Scientist: The target is a thioesterase superfamily protein from Actinomycetes: MDAYGHVNNAVFVRYLEEARIDFLFRPDKDFKQGSVVTRHEIDYKRQLVHRHAPVDIELWVEEIRAASFKVAYEVKDPGQVYVRATTVIVPFDFQAQRPRRLTAEEREFLEEYRDTEDGPDDKKRRIGDEAVAA

The starting binder is a nanobody: EVQLVESGGGLVQAGGSLRLFCAASGFTFSDYHMAWLRQAPGKRREWVALIYNSGKIYYAKSVKDRFTISRDNAKNTVSLQMNSLKPEDTAIYFCAKNLDGSGRLRISWGQGTQVTVSS

Where do they meet?

Colleague: Numbering runs sequentially along each chain, not by an antibody scheme. The binder's CDR3 lies along the target strand carrying Asp56, Glu58 and Leu59, and reaches Phe23 and Tyr113. Its framework meets the target helix around Asp22, while CDR2 covers the target's loop residues Pro27 and Asp28. All structures and binding outcomes here are computed, not measured.

Scientist: Does the mutant with phenylalanine in place of both Asp31 and Leu105 weaken or strengthen the association?

Colleague: It is predicted to strengthen it greatly, and becomes the parent sequence. In CDR1, Asp31 has no lasting contact, whereas Phe31 rests against target Glu130. In CDR3, Phe105 keeps leucine's packing against target Phe23 and Tyr113 and its backbone hydrogen bond to Leu59, and adds packing against Asp22, Arg26 and Leu59. The binder shifts, and its Ser102 loses a backbone bond to target Glu112. The ring at 105 may fill its pocket better, but neither change can be credited alone.

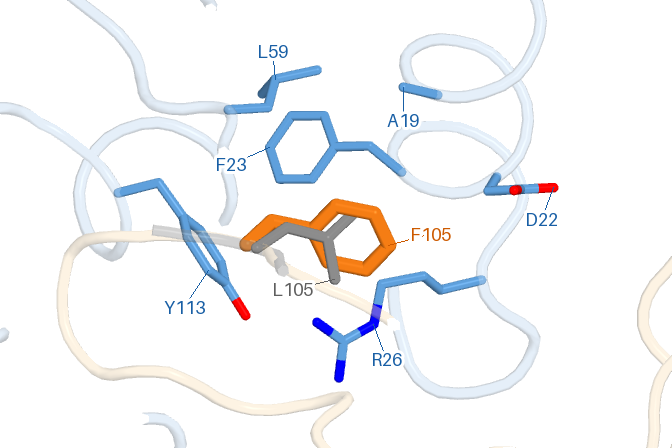
Phenylalanine (orange) in place of binder Leu105 (gray), with target residues including Phe23, Leu59 and Tyr113 in blue. Each close-up shows one of several predicted models, with close polar atoms joined by dashes; the text goes by what most predictions agree on, which may be fewer bonds.

Scientist: If phenylalanine in place of Arg104 were the only difference from the parent sequence, would binding remain the same?

Colleague: No, predicted binding falls sharply. This CDR3 arginine lies against target Glu58 and Trp60 and forms salt bridges with Glu58 and Asp115. The mutant cannot be placed reliably on the target, plausibly because a neutral ring cannot pair with those acids.

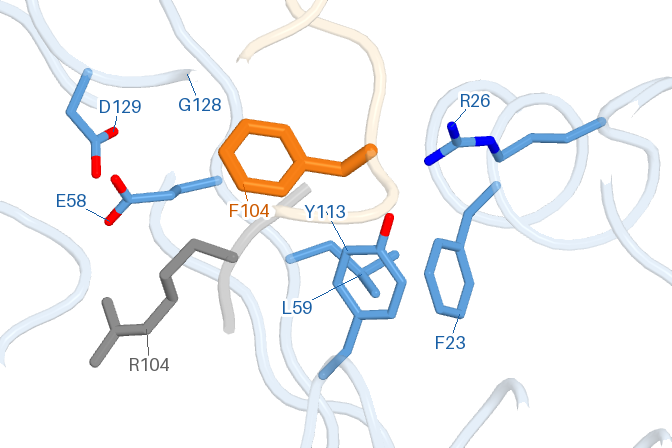
Phenylalanine in place of Arg104, laid onto the parent sequence's pose, with target Glu58, Leu59 and Tyr113.

Scientist: Which direction does affinity move with methionine in place of Lys97?

Colleague: Computed affinity stays about where it is, so lysine remains. Neither side chain makes a stable target contact from this spot at the base of CDR3.

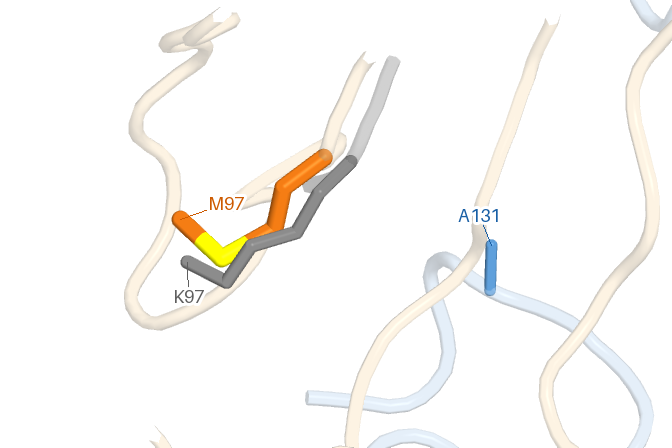
Methionine in place of Lys97, with target Ala131.

Scientist: Predict the consequence of lysine in place of Arg106 for target engagement.

Colleague: Probably weaker engagement. Both CDR3 side chains form a salt bridge with target Asp56, and lysine also touches Glu58. As the binder moves, its Arg104 gains a salt bridge to target Glu74 and its Trp109 reaches target Pro54. These contacts don't explain the decline.

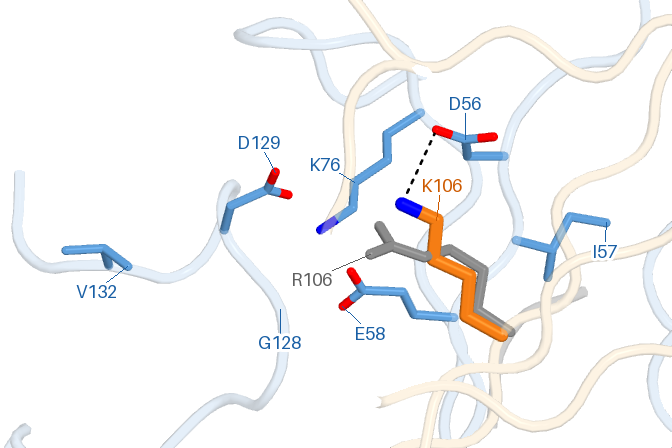
Lysine in place of Arg106, with target Asp56, Glu58 and Lys76.

Scientist: How would lysine in place of Tyr32 change the binder's engagement?

Colleague: It is expected to weaken it considerably. In the parent sequence, this CDR1 tyrosine leans on target Glu130 and hydrogen-bonds to it. Lysine holds no steady contact, and the binder shifts. An opposite charge apparently cannot replace a ring that positions a hydroxyl beside the acid.

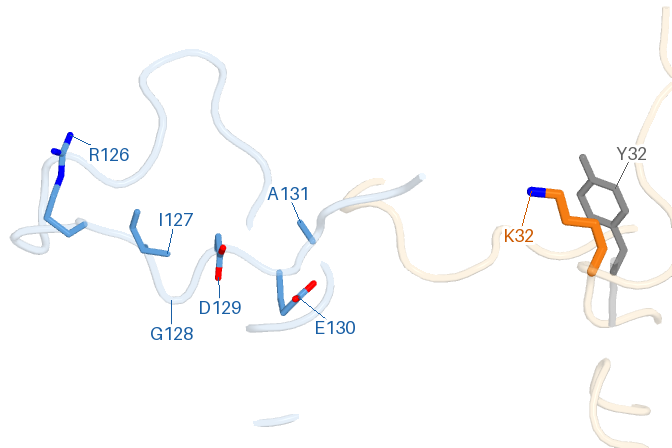
Lysine in place of Tyr32, with target Asp129, Glu130 and Ala131.

Scientist: Does serine in place of Leu50 weaken or strengthen the association?

Colleague: It weakens the modelled association greatly. Leu50 in CDR2 sits against target Pro27 and Asp28, and with serine no dependable bound arrangement emerges. A small polar side chain probably cannot supply the nonpolar surface that suits the proline ring.

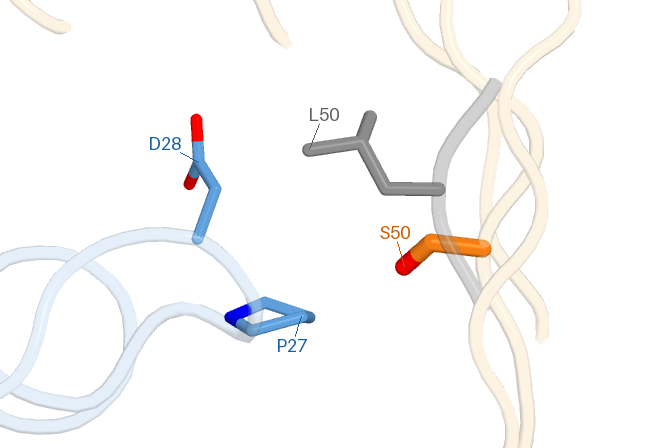
Serine in place of Leu50, with target Pro27 and Asp28.

Scientist: With asparagine in place of Tyr58 as the only change, would binding remain the same?

Colleague: No, a large decrease is predicted. Both residues touch target Pro27 and Asp28 from CDR2, but in the mutant, binder Leu50 loses target Pro27, and binder Phe105 stops packing against target Leu59. The broad tyrosine ring may help seat the interface beyond its own contacts.

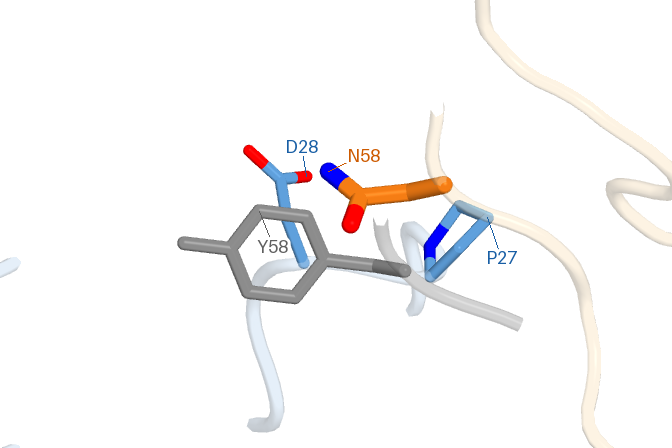
Asparagine in place of Tyr58, with target Pro27 and Asp28.

Scientist: Which way does affinity move with tyrosine in place of Phe105?

Colleague: Steeply downward, in the prediction. Tyrosine retains contact with target Phe23, Arg26 and Tyr113 and the backbone bond to Leu59, but loses the packing against Asp22 and Leu59. The added hydroxyl may be too bulky or too polar for this pocket.

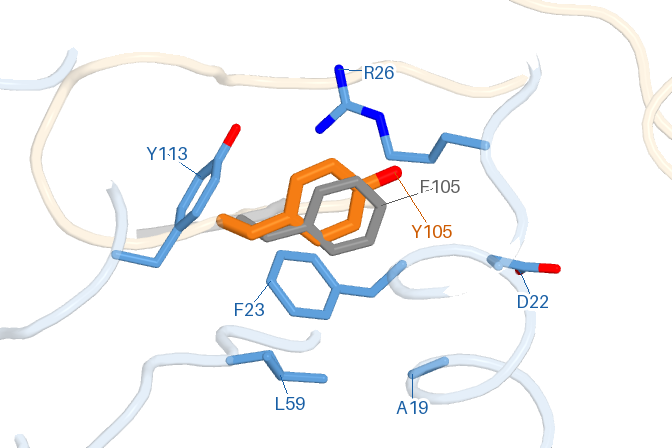
Tyrosine in place of Phe105, with target Asp22, Phe23 and Leu59.

Scientist: What consequence do you predict for alanine in place of Phe105?

Colleague: Probably much weaker engagement. The backbone bond to target Leu59 survives, but the binder shifts and alanine packs only against target Tyr113. A methyl group likely leaves the pocket underfilled. Together with tyrosine, this suggests a need for bulk without a polar tip.

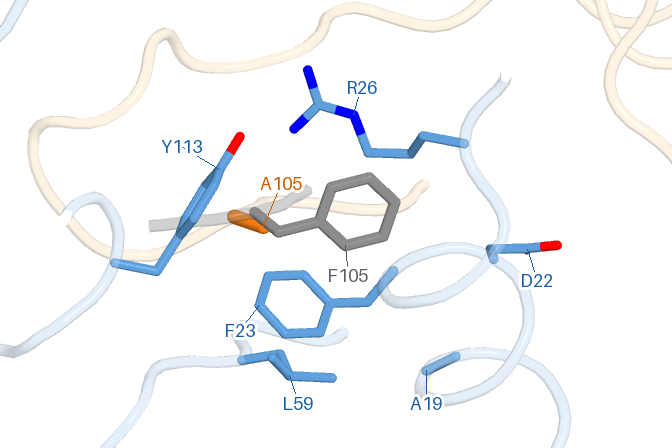
Alanine in place of Phe105, with target Phe23, Leu59 and Tyr113.

Scientist: How would methionine in place of Tyr59 affect engagement?

Colleague: It weakens predicted engagement. This CDR2 tyrosine only grazes target Pro27, while methionine has no persistent contact and the binder repositions. So faint a contact hardly explains the loss; the ring might instead support CDR2's shape.

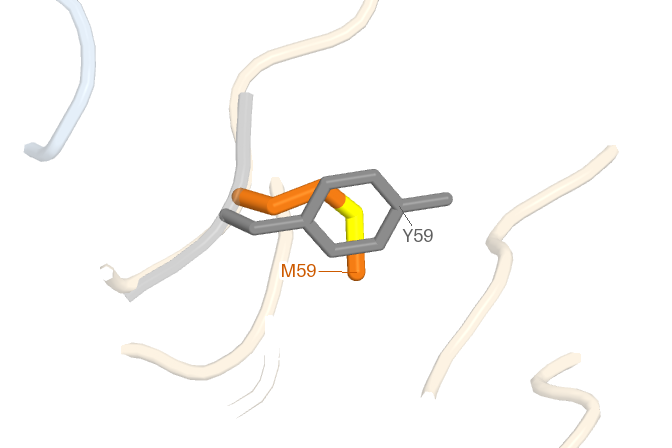
Methionine in place of Tyr59, with no target residue near enough to draw.

Scientist: Does arginine in place of Tyr52 weaken or strengthen the association?

Colleague: It is computed to weaken it greatly. Tyr52 in CDR2 rests on target Asp28 and hydrogen-bonds to it. Arginine trades that for a salt bridge to Asp28, but brings its positive charge near target Arg26. Repulsion and lost packing may outweigh both the bridge and a new hydrogen bond from binder Asn98 to target Arg26.

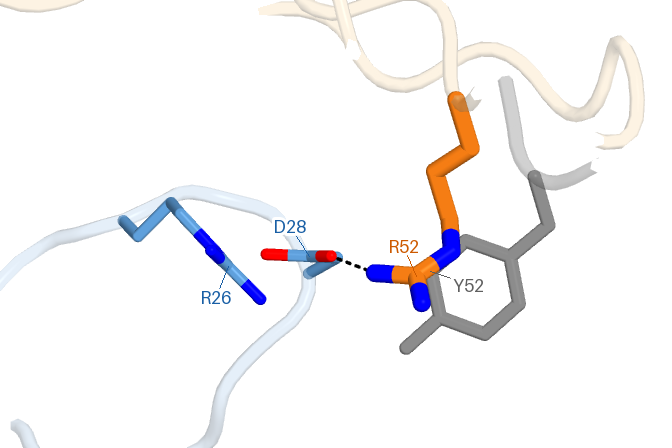
Arginine in place of Tyr52, with target Arg26 and Asp28.

Scientist: If isoleucine in place of Asn98 were the only difference, would binding remain the same?

Colleague: No, predicted binding increases, and this mutant becomes the parent sequence. Neither residue holds a target contact from this CDR3 position. The binder resettles, its framework Arg45 gaining a salt bridge to target Glu18 while its Phe105 loses packing against target Leu59. The benefit seems indirect, perhaps because branched isoleucine alters the loop's shape.

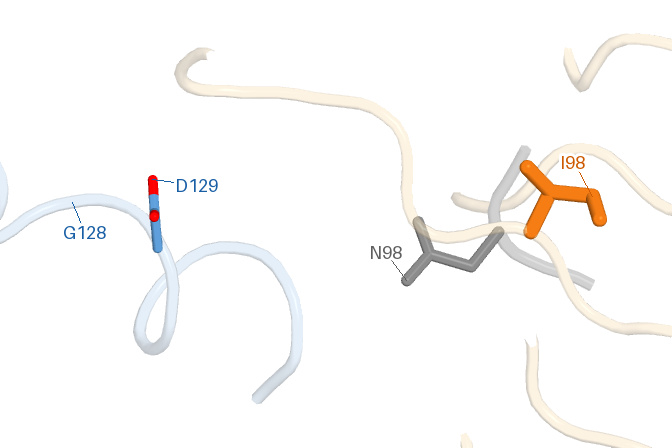
Isoleucine in place of Asn98, with target Gly128 and Asp129.

Scientist: Which direction does affinity move with glycine in place of Ser102?

Colleague: Upward, by prediction, so glycine joins the parent sequence. Neither serine nor glycine steadily touches the target here. The binder shifts, however, bringing its framework Val2 and Leu4 against target Pro54, and its Arg44 against target Phe25. Glycine permits backbone angles that serine disfavors, which may let CDR3 turn so the framework settles closer.

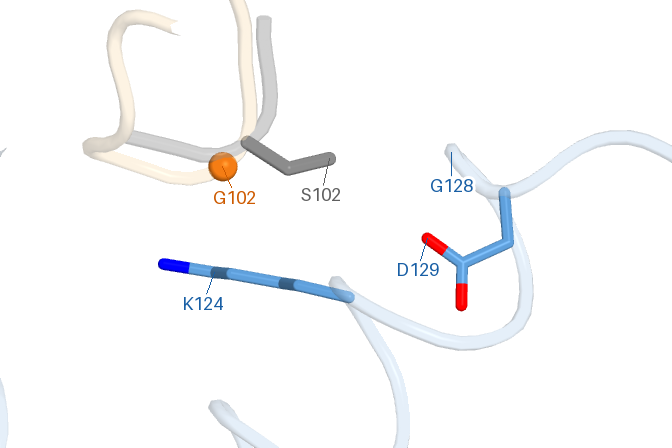
Glycine in place of Ser102, with target Lys124, Gly128 and Asp129.

Scientist: Predict the consequence of isoleucine in place of Gly102 together with aspartate in place of Arg104.

Colleague: Probably far weaker engagement. Gly102 has no regular contact, but Arg104 bridges to target Glu58 and Asp115 and lies against Glu58, Trp60 and Arg125. The mutant has no trustworthy placement. Aspartate could repel those acids and isoleucine could strain the turn, but their effects cannot be separated.

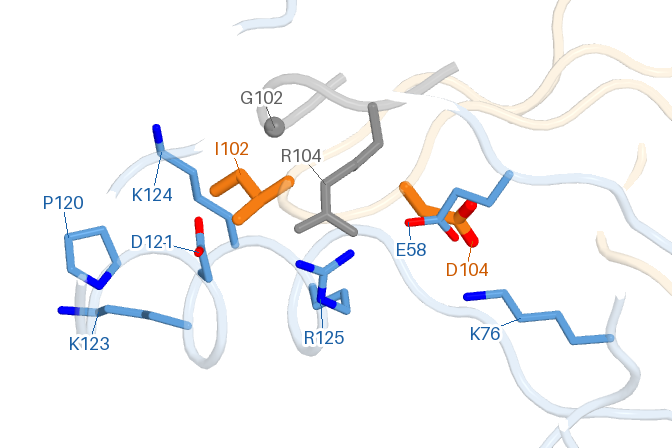
Aspartate in place of Arg104 and isoleucine in place of Gly102, laid onto the parent sequence's pose, with target Glu58, Lys76 and Arg125.

Scientist: How would tyrosine in place of Leu99 change engagement?

Colleague: It leaves modelled engagement essentially unchanged, so leucine stays. Leu99 in CDR3 just brushes target Gly128, and tyrosine finds no stable partner. Binder Ser108 gains contact with target Pro54 while binder Arg106 loses a salt bridge to target Asp129, possibly an even trade.

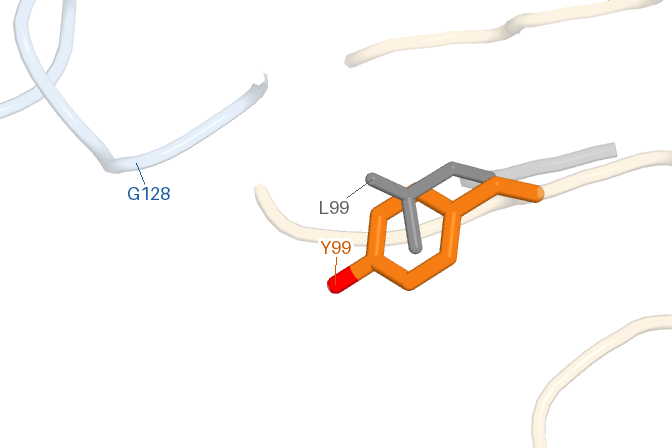
Tyrosine in place of Leu99, with target Gly128.

Scientist: Does glutamate in place of Asp100 weaken or strengthen the association?

Colleague: It is predicted to do neither appreciably, and aspartate is kept. Either CDR3 acid forms a salt bridge with target Arg26 and both touches and hydrogen-bonds to Tyr113, which may explain the tolerance. The binder moves, bringing its Phe31 and Tyr32 to target Asp122, while its Arg44 and Arg106 lose target Phe25 and Asp129, respectively.

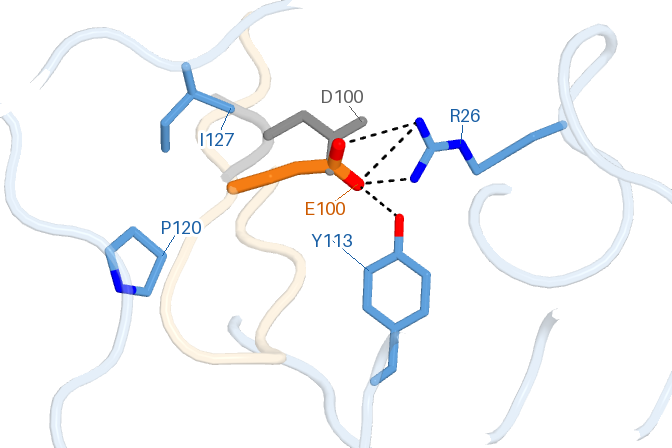
Glutamate in place of Asp100, with target Arg26 and Tyr113.

Scientist: Which design comes out best overall?

Colleague: The one carrying Phe31, Ile98, Gly102 and Phe105. Its interface is modelled with confidence, and it is predicted to bind far better than the start: EVQLVESGGGLVQAGGSLRLFCAASGFTFSFYHMAWLRQAPGKRREWVALIYNSGKIYYAKSVKDRFTISRDNAKNTVSLQMNSLKPEDTAIYFCAKILDGGGRFRISWGQGTQVTVSS

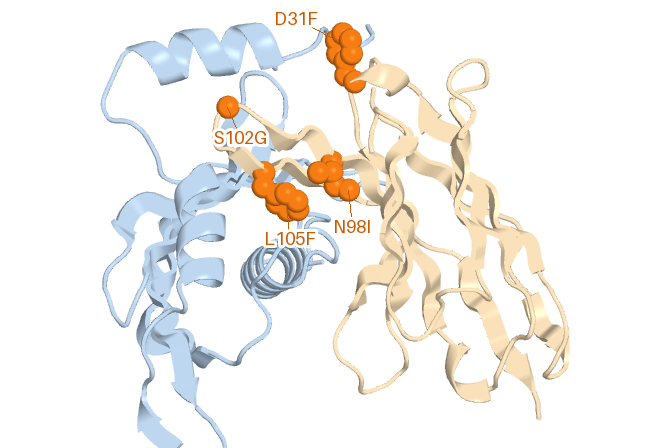
The final complex, with the target pale blue, the binder pale orange and side chains that differ from the start as orange spheres.

Scientist: So what does this target want from a binder?

Colleague: In CDR3, the predictions favor phenylalanine at 105 against target Phe23 and Tyr113, with arginines at 104 and 106 facing the acidic patch around target Glu58. Either acid serves at 100, beside target Arg26. Isoleucine at 98 and glycine at 102 appear to help indirectly, perhaps by shaping the loop. In CDR2, the predictions favor Leu50, Tyr52 and Tyr58 over target Pro27 and Asp28. They also favor keeping binder Tyr32 and Tyr59, although neither is a steady contact in the final complex.

They argue against a small or hydroxyl-tipped side chain at 105, removing the positive charge at 104, lysine at 32 or 106, small polar residues at 50 or 58, and arginine at 52, next to the target's own Arg26.